The target was a SnoaL-like domain-containing protein from Microbispora.

Target sequence: MDVVDRYFSAYNAHDLDALMGCYCAKPVAVGPGGPAEGRSDVASYHTAIWQAFPDVHVTVLQKVVDGEATAVTAVGTGRHTGPFPLTTGDVLQNTGRYVSVRCCWFFTVQDGLIVNQQVFYDQLELYLQLGLPLSRLGP

Starting nanobody, numbered sequentially along the chain: QWQLVESGGGLVQAGGSLRLSCTASGFKFEINVMGWYRQTAGNEREWVAFISIGGTTVYADSVKGRFTISRDNAKNTVYLQMNSLKPEDTAVYYCAAMRHGRFHLSWGQGTPVTVSS

A model of the two together, with the target as the first chain:
């Protein structure tokens, strides 16, 4: 079980200590909303997701490993029941809405630890599933 | 360098009130969601309240009706007015920002609040 397998196991367990054990000392995680740099910011990124979606689960579909790189396709699912502050300046209250969003992760792994990760998903798909009108998704 | 600095914590008797302040610098305050979290020893931080850039507020069930979050964009400051305090409100309170261009919360250093019975 490599570090990327441990990452998704910890992610799905909502276990912050196990999750942070997967990262190097100065990790970088980048999503559609921008970067999280360093262990504190990377931890805050994950706890915000778990707060907004207390039942979030990522189902890995495919995994490709080549040297230091690992690419993963997956589906993220959950119900929006906690507060979700958005980078658009909005705060979504508990909508109760279910989401199912296709995702891709790209990890750089060095010495058995994640040093860099990127996650790609369609934010429009997510926000429309949450009930945000197109006019509030910006230009 | 950005900074979030909390103030206004202290010791208060149950039923009393406190007003927390958080002053921001080094980023454009008015375009960020601001909020408050709290943490008790041995537990993870829990959210208390958020305020959007347009002034929409949301509250944790445990504080609804007792706490009020507000913002003053001219002073780069977010407030938490805490009324009818209970001993279970005892925690370190942290200012939080969802800064534009980031996909995570940014934190202040925290201000301790103790509510005695």
């Amino acid at each position: 079980m490599d570090v990327v397998d441990r990452y998704f196991s910890a992610y799905n367990a909502h276990d912050l200590d196990a999750l942070m054990g997967c990262y190097c000392a100065k990790p970088v995680a980048v999503g559609p909303g921008g970067p999280a740099e360093g262990r504190s910011d990377v931890a805050s990124y994950h706890t915000a997701i778990w707060q907004a979606f207390p039942d979030v689960h990522v189902t890995v579909l495919q995994k490709v490993v080549d040297g230091e790189a690992t690419a993963v396709t997956a589906v993220g699912t959950g119900r929006h029941t906690g507060p979700f502050p958005l980078t658009t300046g909005d705060v979504l209250q508990n909508t109760g809405r279910y989401v199912s969003v296709r995702c891709c992760w790209f990890f750089t792994v060095q010495d058995g630890l994640i040093v860099n990760q990127q996650v790609f998903y369609d934010q429009l798909e997510l926000y429309l599933q949450l009930g945000l009108p197109l006019s509030r998704l910006g230009p | 360098q950005w900074q979030l600095v909390e103030s206004g914590g202290g010791l208060v008797q149950a039923g009393g009130s406190l007003r927390l302040s958080c002053t921001a610098s080094g980023f454009k305050f008015e375009i960020n969601v601001m909020g408050w979290y709290r943490q008790t020893a041995g537990n993870e931080r829990e959210w208390v309240a958020f305020i959007s850039i347009g002034g929409t507020t949301v509250y944790a069930d445990s504080v609804k009706g007792r706490f009020t979050i507000s913002r003053d964009n001219a002073k780069n400051t977010v407030y938490l007015q805490m009324n009818s305090l209970k001993p279970e409100d005892t925690a370190v309170y942290y200012c939080a920002a969802m800064r534009h261009g980031r996909f995570h919360l940014s934190w202040g250093q925290g201000t301790p609040v103790t509510v005695s019975s």

All structures and binding effects described here were computed, and none was measured.

## Step 1: Ser52→Gln and Gly101→Gln

Two small binder residues became glutamine. Ser52, in CDR2, had only grazed the target's Gly89, Asp90 and Val91, while Gly101, in CDR3, lay just within reach of the target's Gly33, Gly34 and Pro35.

The pair brought a large predicted loss, and the starting design remained the current lead. The variant could not be placed reliably on the target. Both positions faced target loops at close range, so crowding was a plausible cause, though either mutation could have been responsible.

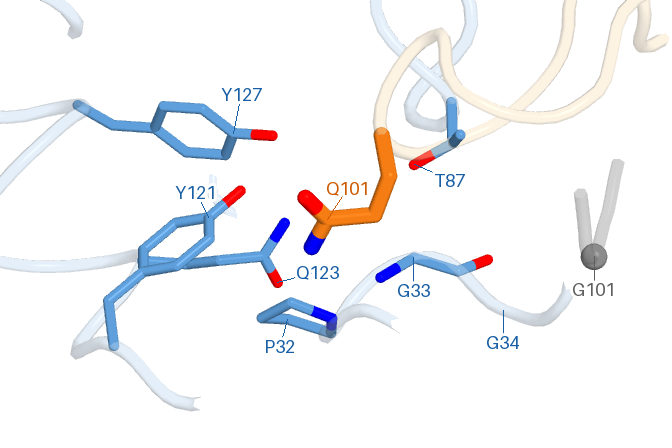
Gly101→Gln, overlaid on the earlier pose, with the old residue in gray, the new one in orange and target residues including Gly33, Gly34 and Thr87 in blue. These views use one predicted model apiece and draw its polar contacts as dashes; a bond that most other predictions lack is treated as absent in the text.

## Step 2: Ile53→Val

Ile53, in CDR2, was shortened to valine. It had rested against the target's Gly89 and shared a backbone hydrogen bond with it.

Predicted binding was essentially unchanged, and the mutation was not kept. Val53 made the same contact and the same hydrogen bond. This position probably worked mainly through its backbone, with little need for isoleucine's extra carbon.

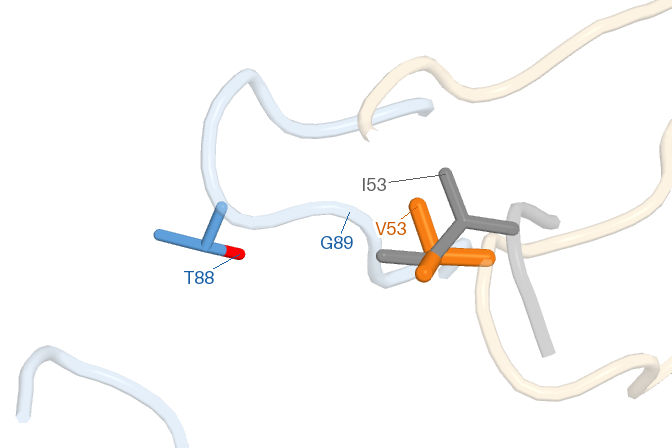
Ile53→Val beside the target's Thr88 and Gly89.

## Step 3: Val58→Ala

Val58, also in CDR2, lay against the target's Val91 and Gln93. This step trimmed it to alanine.

The result was a predicted gain, and the variant became the current lead. Ala58 kept only the contact with Gln93, and the binder's Trp47 parted from target Gln51. In CDR3, however, Met98 picked up target Leu86, and Phe103 reached target Ile49 and Thr87. The local change did not explain the gain, which may have come from the nanobody settling a little differently.

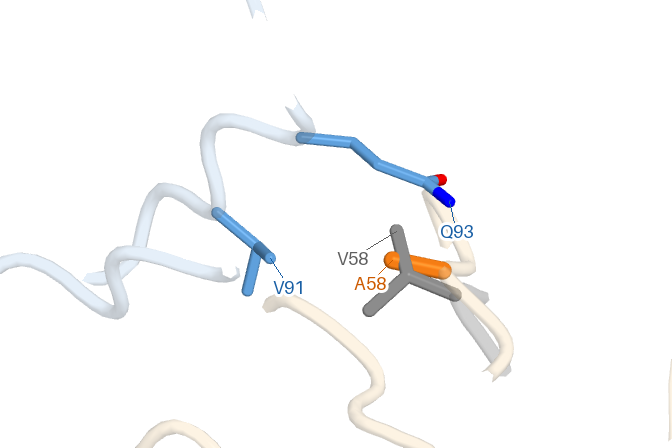
Val58→Ala with the target's Val91 and Gln93.

## Step 4: Ser52→His and Arg102→Ser

In the current lead, binder Ser52 sat against the target's Asp90 and Val91, and Arg102 of CDR3 made a backbone hydrogen bond with target Gly33. The first became histidine and the second serine.

A large predicted loss followed, and both mutations were dropped. No dependable model of the complex emerged. A ring may have been too bulky at position 52, or removing the arginine may have unsettled CDR3, but the step could not separate these possibilities.

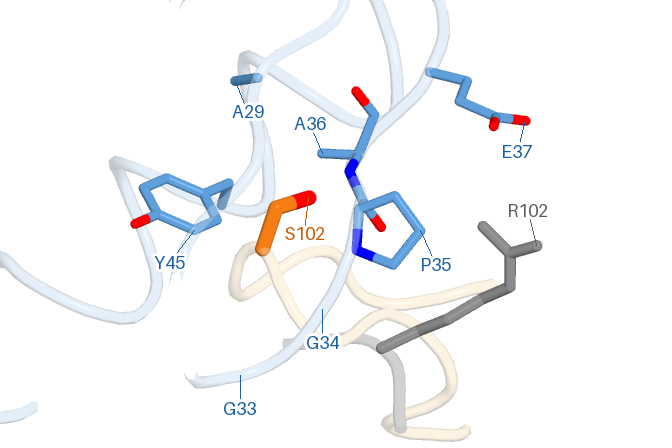
Arg102→Ser, overlaid on the earlier pose, near the target's Gly33 to Glu37 and Tyr45.

## Step 5: Arg102→Tyr and Leu105→His

Both mutations fell in CDR3. Tyrosine replaced Arg102, with its backbone bond to target Gly33, and histidine replaced Leu105, whose backbone was hydrogen-bonded to target Ser44.

Together they produced a large predicted loss, so the current lead stood. The binding mode was too uncertain for new contacts to be read. Both old bonds used backbone atoms, which suggested that the new side chains might have altered the shape or fit of the loop.

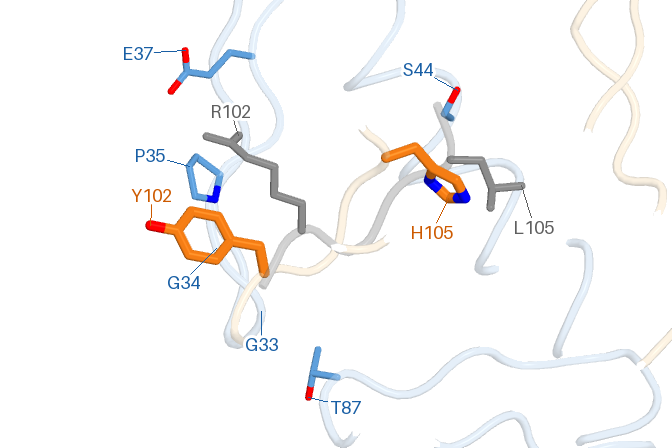
Arg102→Tyr and Leu105→His with target residues including Gly33, Pro35, Glu37 and Ser44.

## Step 6: Leu105→Trp

Leu105 was now changed alone, to tryptophan. Its link to the target had been the backbone hydrogen bond to Ser44.

This gave a predicted gain, and Trp105 joined Ala58 in the current lead. The tryptophan preserved the bond and also lay against target Pro85. Elsewhere, binder Trp47 regained target Gln51 and binder Arg102 bonded to the backbone of target Pro35, while binder Met98 let go of target Leu86 and Thr87. Aromatic rings stack well on proline, and the large indole probably let one residue bridge a target helix and Pro85.

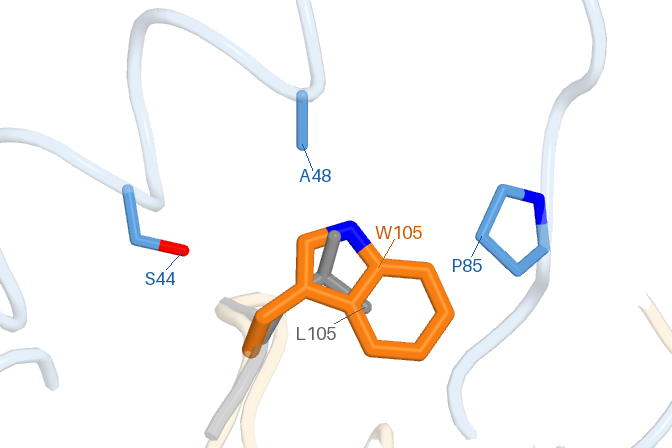
Leu105→Trp with the target's Ser44, Ala48 and Pro85.

## Step 7: Gly101→Tyr

Tyrosine was put in place of Gly101, where CDR3 skimmed the target's Gly33, Gly34, Pro35 and Thr87.

The predicted loss was large, and glycine stayed. The variant had no trustworthy placement on the target, and here a single mutation was responsible. Glycine's faint contacts had apparently understated its role: it may have allowed a close approach, or a backbone turn that other residues adopt poorly.

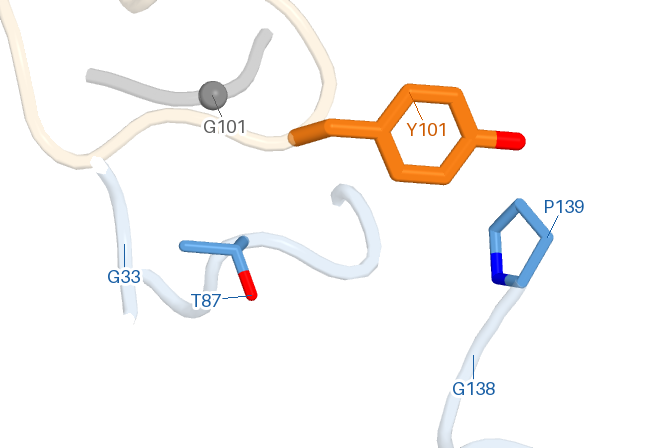
Gly101→Tyr with the target's Gly33, Thr87, Gly138 and Pro139.

## Step 8: Val33→Ile and Ala58→Val

Val33, in CDR1, sat on the target's Pro85, Gly89 and Val91 and was lengthened to isoleucine. At the same time binder Ala58, which touched target Gln93, returned to valine.

The combination yielded a predicted gain and became the current lead. Ile33 met the same target residues as valine had, and Val58 recovered target Val91. Target Pro85 gained binder Phe103 as a neighbor and lost Phe50. The hydrogen bonds from binder Arg102 to target Pro35 and from binder Phe103 to target Gly33 disappeared. Fuller hydrophobic packing around Val91 was a reasonable explanation, although neither mutation was tested alone in this background.

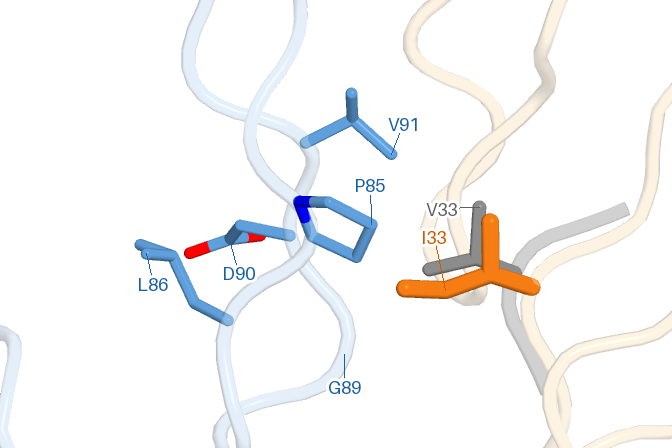
Val33→Ile among target residues including Pro85, Gly89 and Val91.

## Step 9: Gly101→Arg and His104→Gln

Within CDR3, arginine replaced Gly101, which brushed the target's Gly33 to Pro35. Glutamine replaced His104, which nestled among the target's Ala36, Asp41, Ser44 and Tyr45.

The variant was set aside after a large predicted loss. Arg101 made a backbone bond to target Thr87, and binder His100 and Phe103 found new hydrogen bonds. Gln104, however, kept only a glancing contact with Asp41, and Phe103 left the target's Ala48 and Ile49. CDR3 seemed to have traded its seat on the helix for bonds that did not compensate.

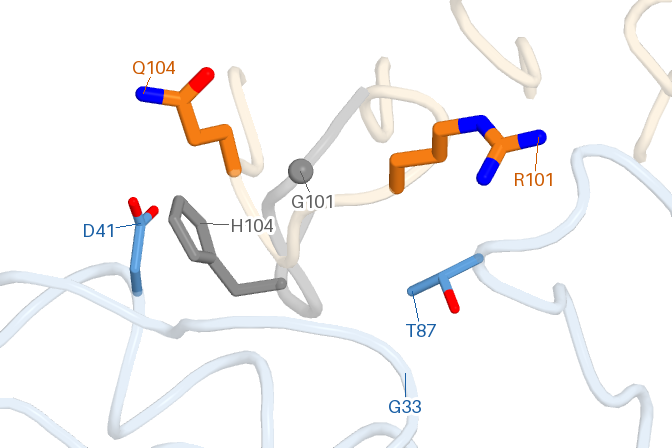
His104→Gln and Gly101→Arg near the target's Gly33, Asp41 and Thr87, with the old binder overlaid on the new pose.

## Step 10: Gly101→Glu

Binder Gly101, still at the edge of the target's Gly33, Gly34 and Pro35, was changed to glutamate.

This too caused a large predicted loss, leaving the current lead in place. Glu101 only grazed Gly33 and Gly34, and binder Trp105 came away from target Pro85. Amide, aromatic, basic and acidic residues had now all fared poorly here, two of them as single mutations. That pointed to a need for glycine's size or flexibility more than to any effect of charge.

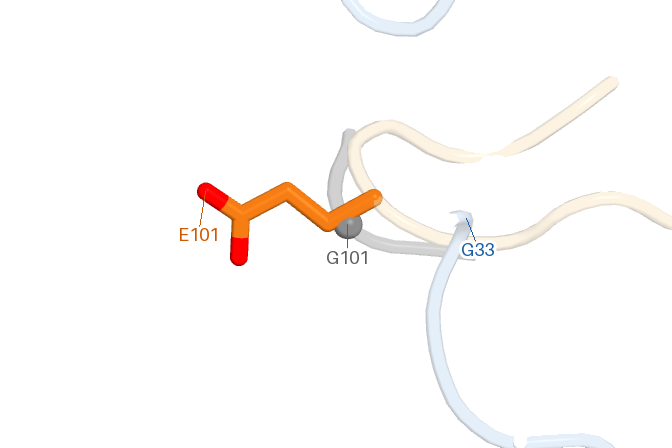
Gly101→Glu beside the target's Gly33.

## Step 11: Ile33→Phe

Ile33 of CDR1, resting on the target's Pro85, Gly89 and Val91, was enlarged to phenylalanine.

The outcome was a large predicted loss, and isoleucine was retained. Phe33 kept those contacts and added target Asp90, to which binder Thr56 also bonded. But binder Phe50 lost target Val91, Trp105 lost target Pro85, and Arg102 lost its bond to target Gly33. The ring was probably too large for the site and displaced other parts of the interface.

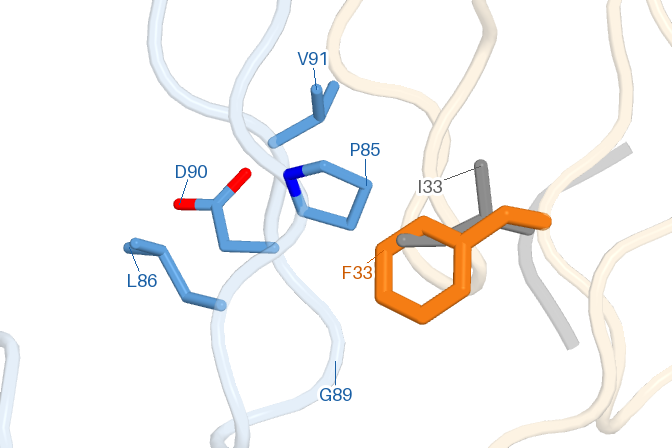
Ile33→Phe with the target's Pro85, Leu86, Gly89, Asp90 and Val91.

## Step 12: Arg102→Tyr and Trp105→Leu

Binder Arg102, bonded through its backbone to target Gly33 and leaning on Pro35, became tyrosine. Binder Trp105, which spanned the target's Ser44 and Pro85, reverted to leucine.

Neither was carried forward, as the pair gave a large predicted loss. Tyr102 bonded to the backbone of target Pro35 and lay against Pro35, Ala36, Asp41 and Tyr45, whereas Leu105 scarcely reached target Ser40 and Ser44. Binder Phe103 and His104 lost target Gly33 and Ser44, respectively. Removing the indole likely contributed, given step 6, and the tyrosine may also have intruded on the site of His104.

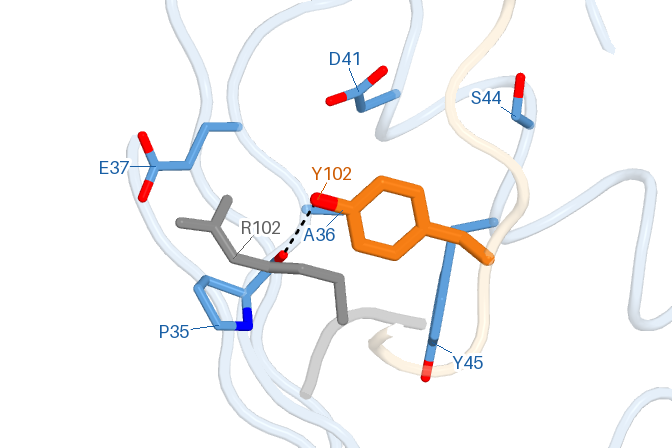
Arg102→Tyr near target residues including Pro35, Ala36, Asp41 and Tyr45, with the old binder overlaid on the new pose.

## Step 13: Phe50→Leu

Phe50, in CDR2, touched the target's Pro83 and Val91. It was exchanged for leucine.

The prediction hardly moved, and the current lead kept phenylalanine. Leu50 held Pro83 but not Val91, and the bond between binder Arg102 and target Gly33 lapsed. A smaller hydrophobic residue seemed sufficient, perhaps because binder Ile33 and Val58 still covered Val91.

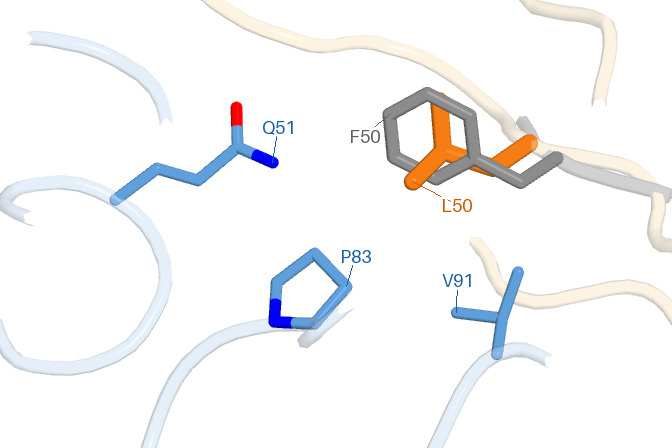
Phe50→Leu with the target's Gln51, Pro83 and Val91.

## Step 14: Met98→Arg

Met98, near the start of CDR3, lay against target Pro85 and was replaced by arginine.

A large predicted loss ruled the mutation out. Arg98 still touched Pro85 and added a hydrogen bond to the backbone of target Leu86. Other CDR3 hydrogen bonds were rearranged, and binder Phe50 lost target Val91. These contacts did not readily explain so large a drop. One possibility was the cost of burying a charge on a nonpolar patch without an acidic partner.

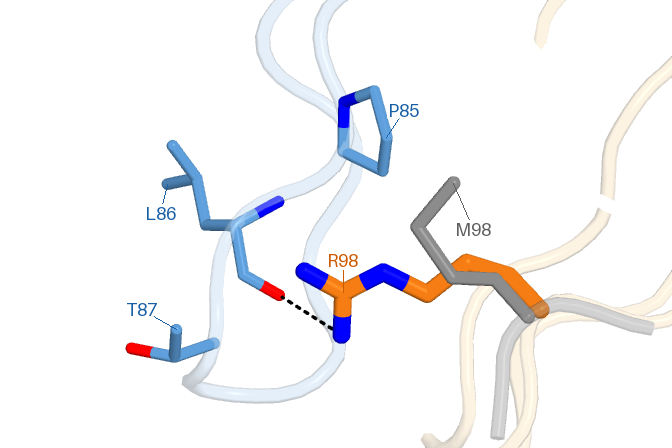
Met98→Arg with the target's Pro85, Leu86 and Thr87.

## Step 15: Ser52→Trp

Ser52 of CDR2, which sat against target Asp90, was mutated by itself to tryptophan.

Serine was kept, because the change led to a large predicted loss. As with glutamine and histidine at this position, no reliable complex was obtained. This single mutation supported the idea that there was little room between CDR2 and the target strand.

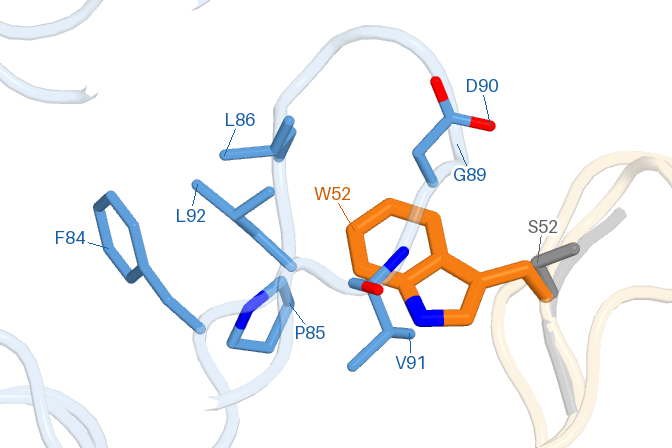
Ser52→Trp, overlaid on the earlier pose, among target residues including Pro85, Gly89, Asp90 and Val91.

## Step 16: His104→Gln

The glutamine mutation from step 9 was tried alone. Binder His104 had been tucked among the target's Ala36, Asp41, Ser44 and Tyr45.

It was enough to cause a large predicted loss, and the current lead was unchanged. Gln104 again only brushed Asp41. Binder Gly101 and Phe103 made new backbone bonds to target Thr87 and Pro35, but Phe103 lost target Gly33 and Ile49. The flat imidazole probably anchored CDR3 against the helix in a way that a flexible amide could not.

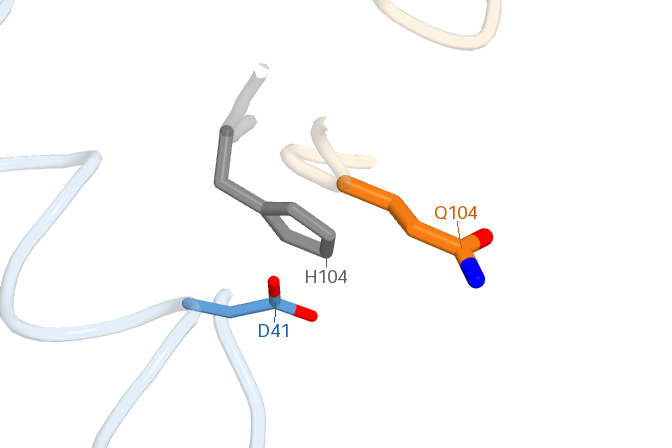
His104→Gln beside the target's Asp41, with the old binder overlaid on the new pose.

## The best design and what the target favors

The best design of the series came from step 8. It differed from the start by Val33→Ile and Leu105→Trp, and showed a large predicted gain over it, with a confidently modelled interface.

Final sequence: QWQLVESGGGLVQAGGSLRLSCTASGFKFEINIMGWYRQTAGNEREWVAFISIGGTTVYADSVKGRFTISRDNAKNTVYLQMNSLKPEDTAVYYCAAMRHGRFHWSWGQGTPVTVSS

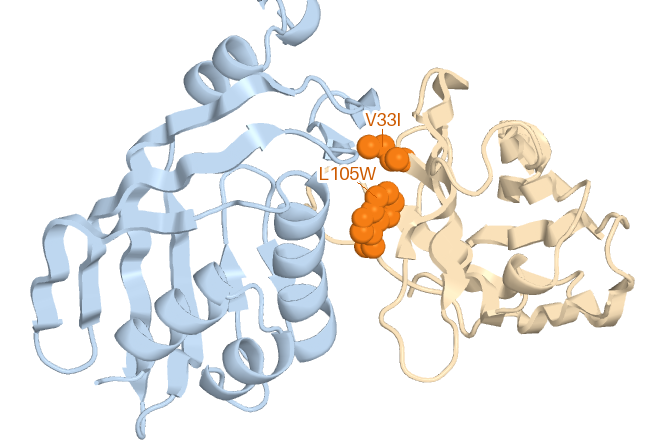
The whole final complex, with the target in pale blue, the binder in pale orange and the binder's Ile33 and Trp105 side chains as orange spheres.

The predictions favored a binder that covered two parts of the target. The first, around Pro83, Pro85 and Val91, took hydrophobic side chains: the binder's Ile33, Trp47, Phe50, Val58 and Met98. Leucine served about equally at position 50, and alanine had done well at 58 in an earlier background. Either isoleucine or valine at 53 supported the backbone bond to target Gly89.

The second was the helical surface from target Asp41 to Gln51, met by the rings of binder Phe103 and His104 and by a hydrogen bond from framework Tyr37. Tryptophan at 105 linked the two parts. The roles of Tyr37, Trp47 and Phe103 rested on modelled contacts alone, since they were never mutated.

The predictions also favored keeping binder Ser52 small and Gly101 as glycine, and they argued against phenylalanine at 33, arginine at 98 and glutamine at 104. Several variants added hydrogen bonds and still did much worse, so snug packing across both surfaces appeared to matter more for predicted binding than extra polar contacts.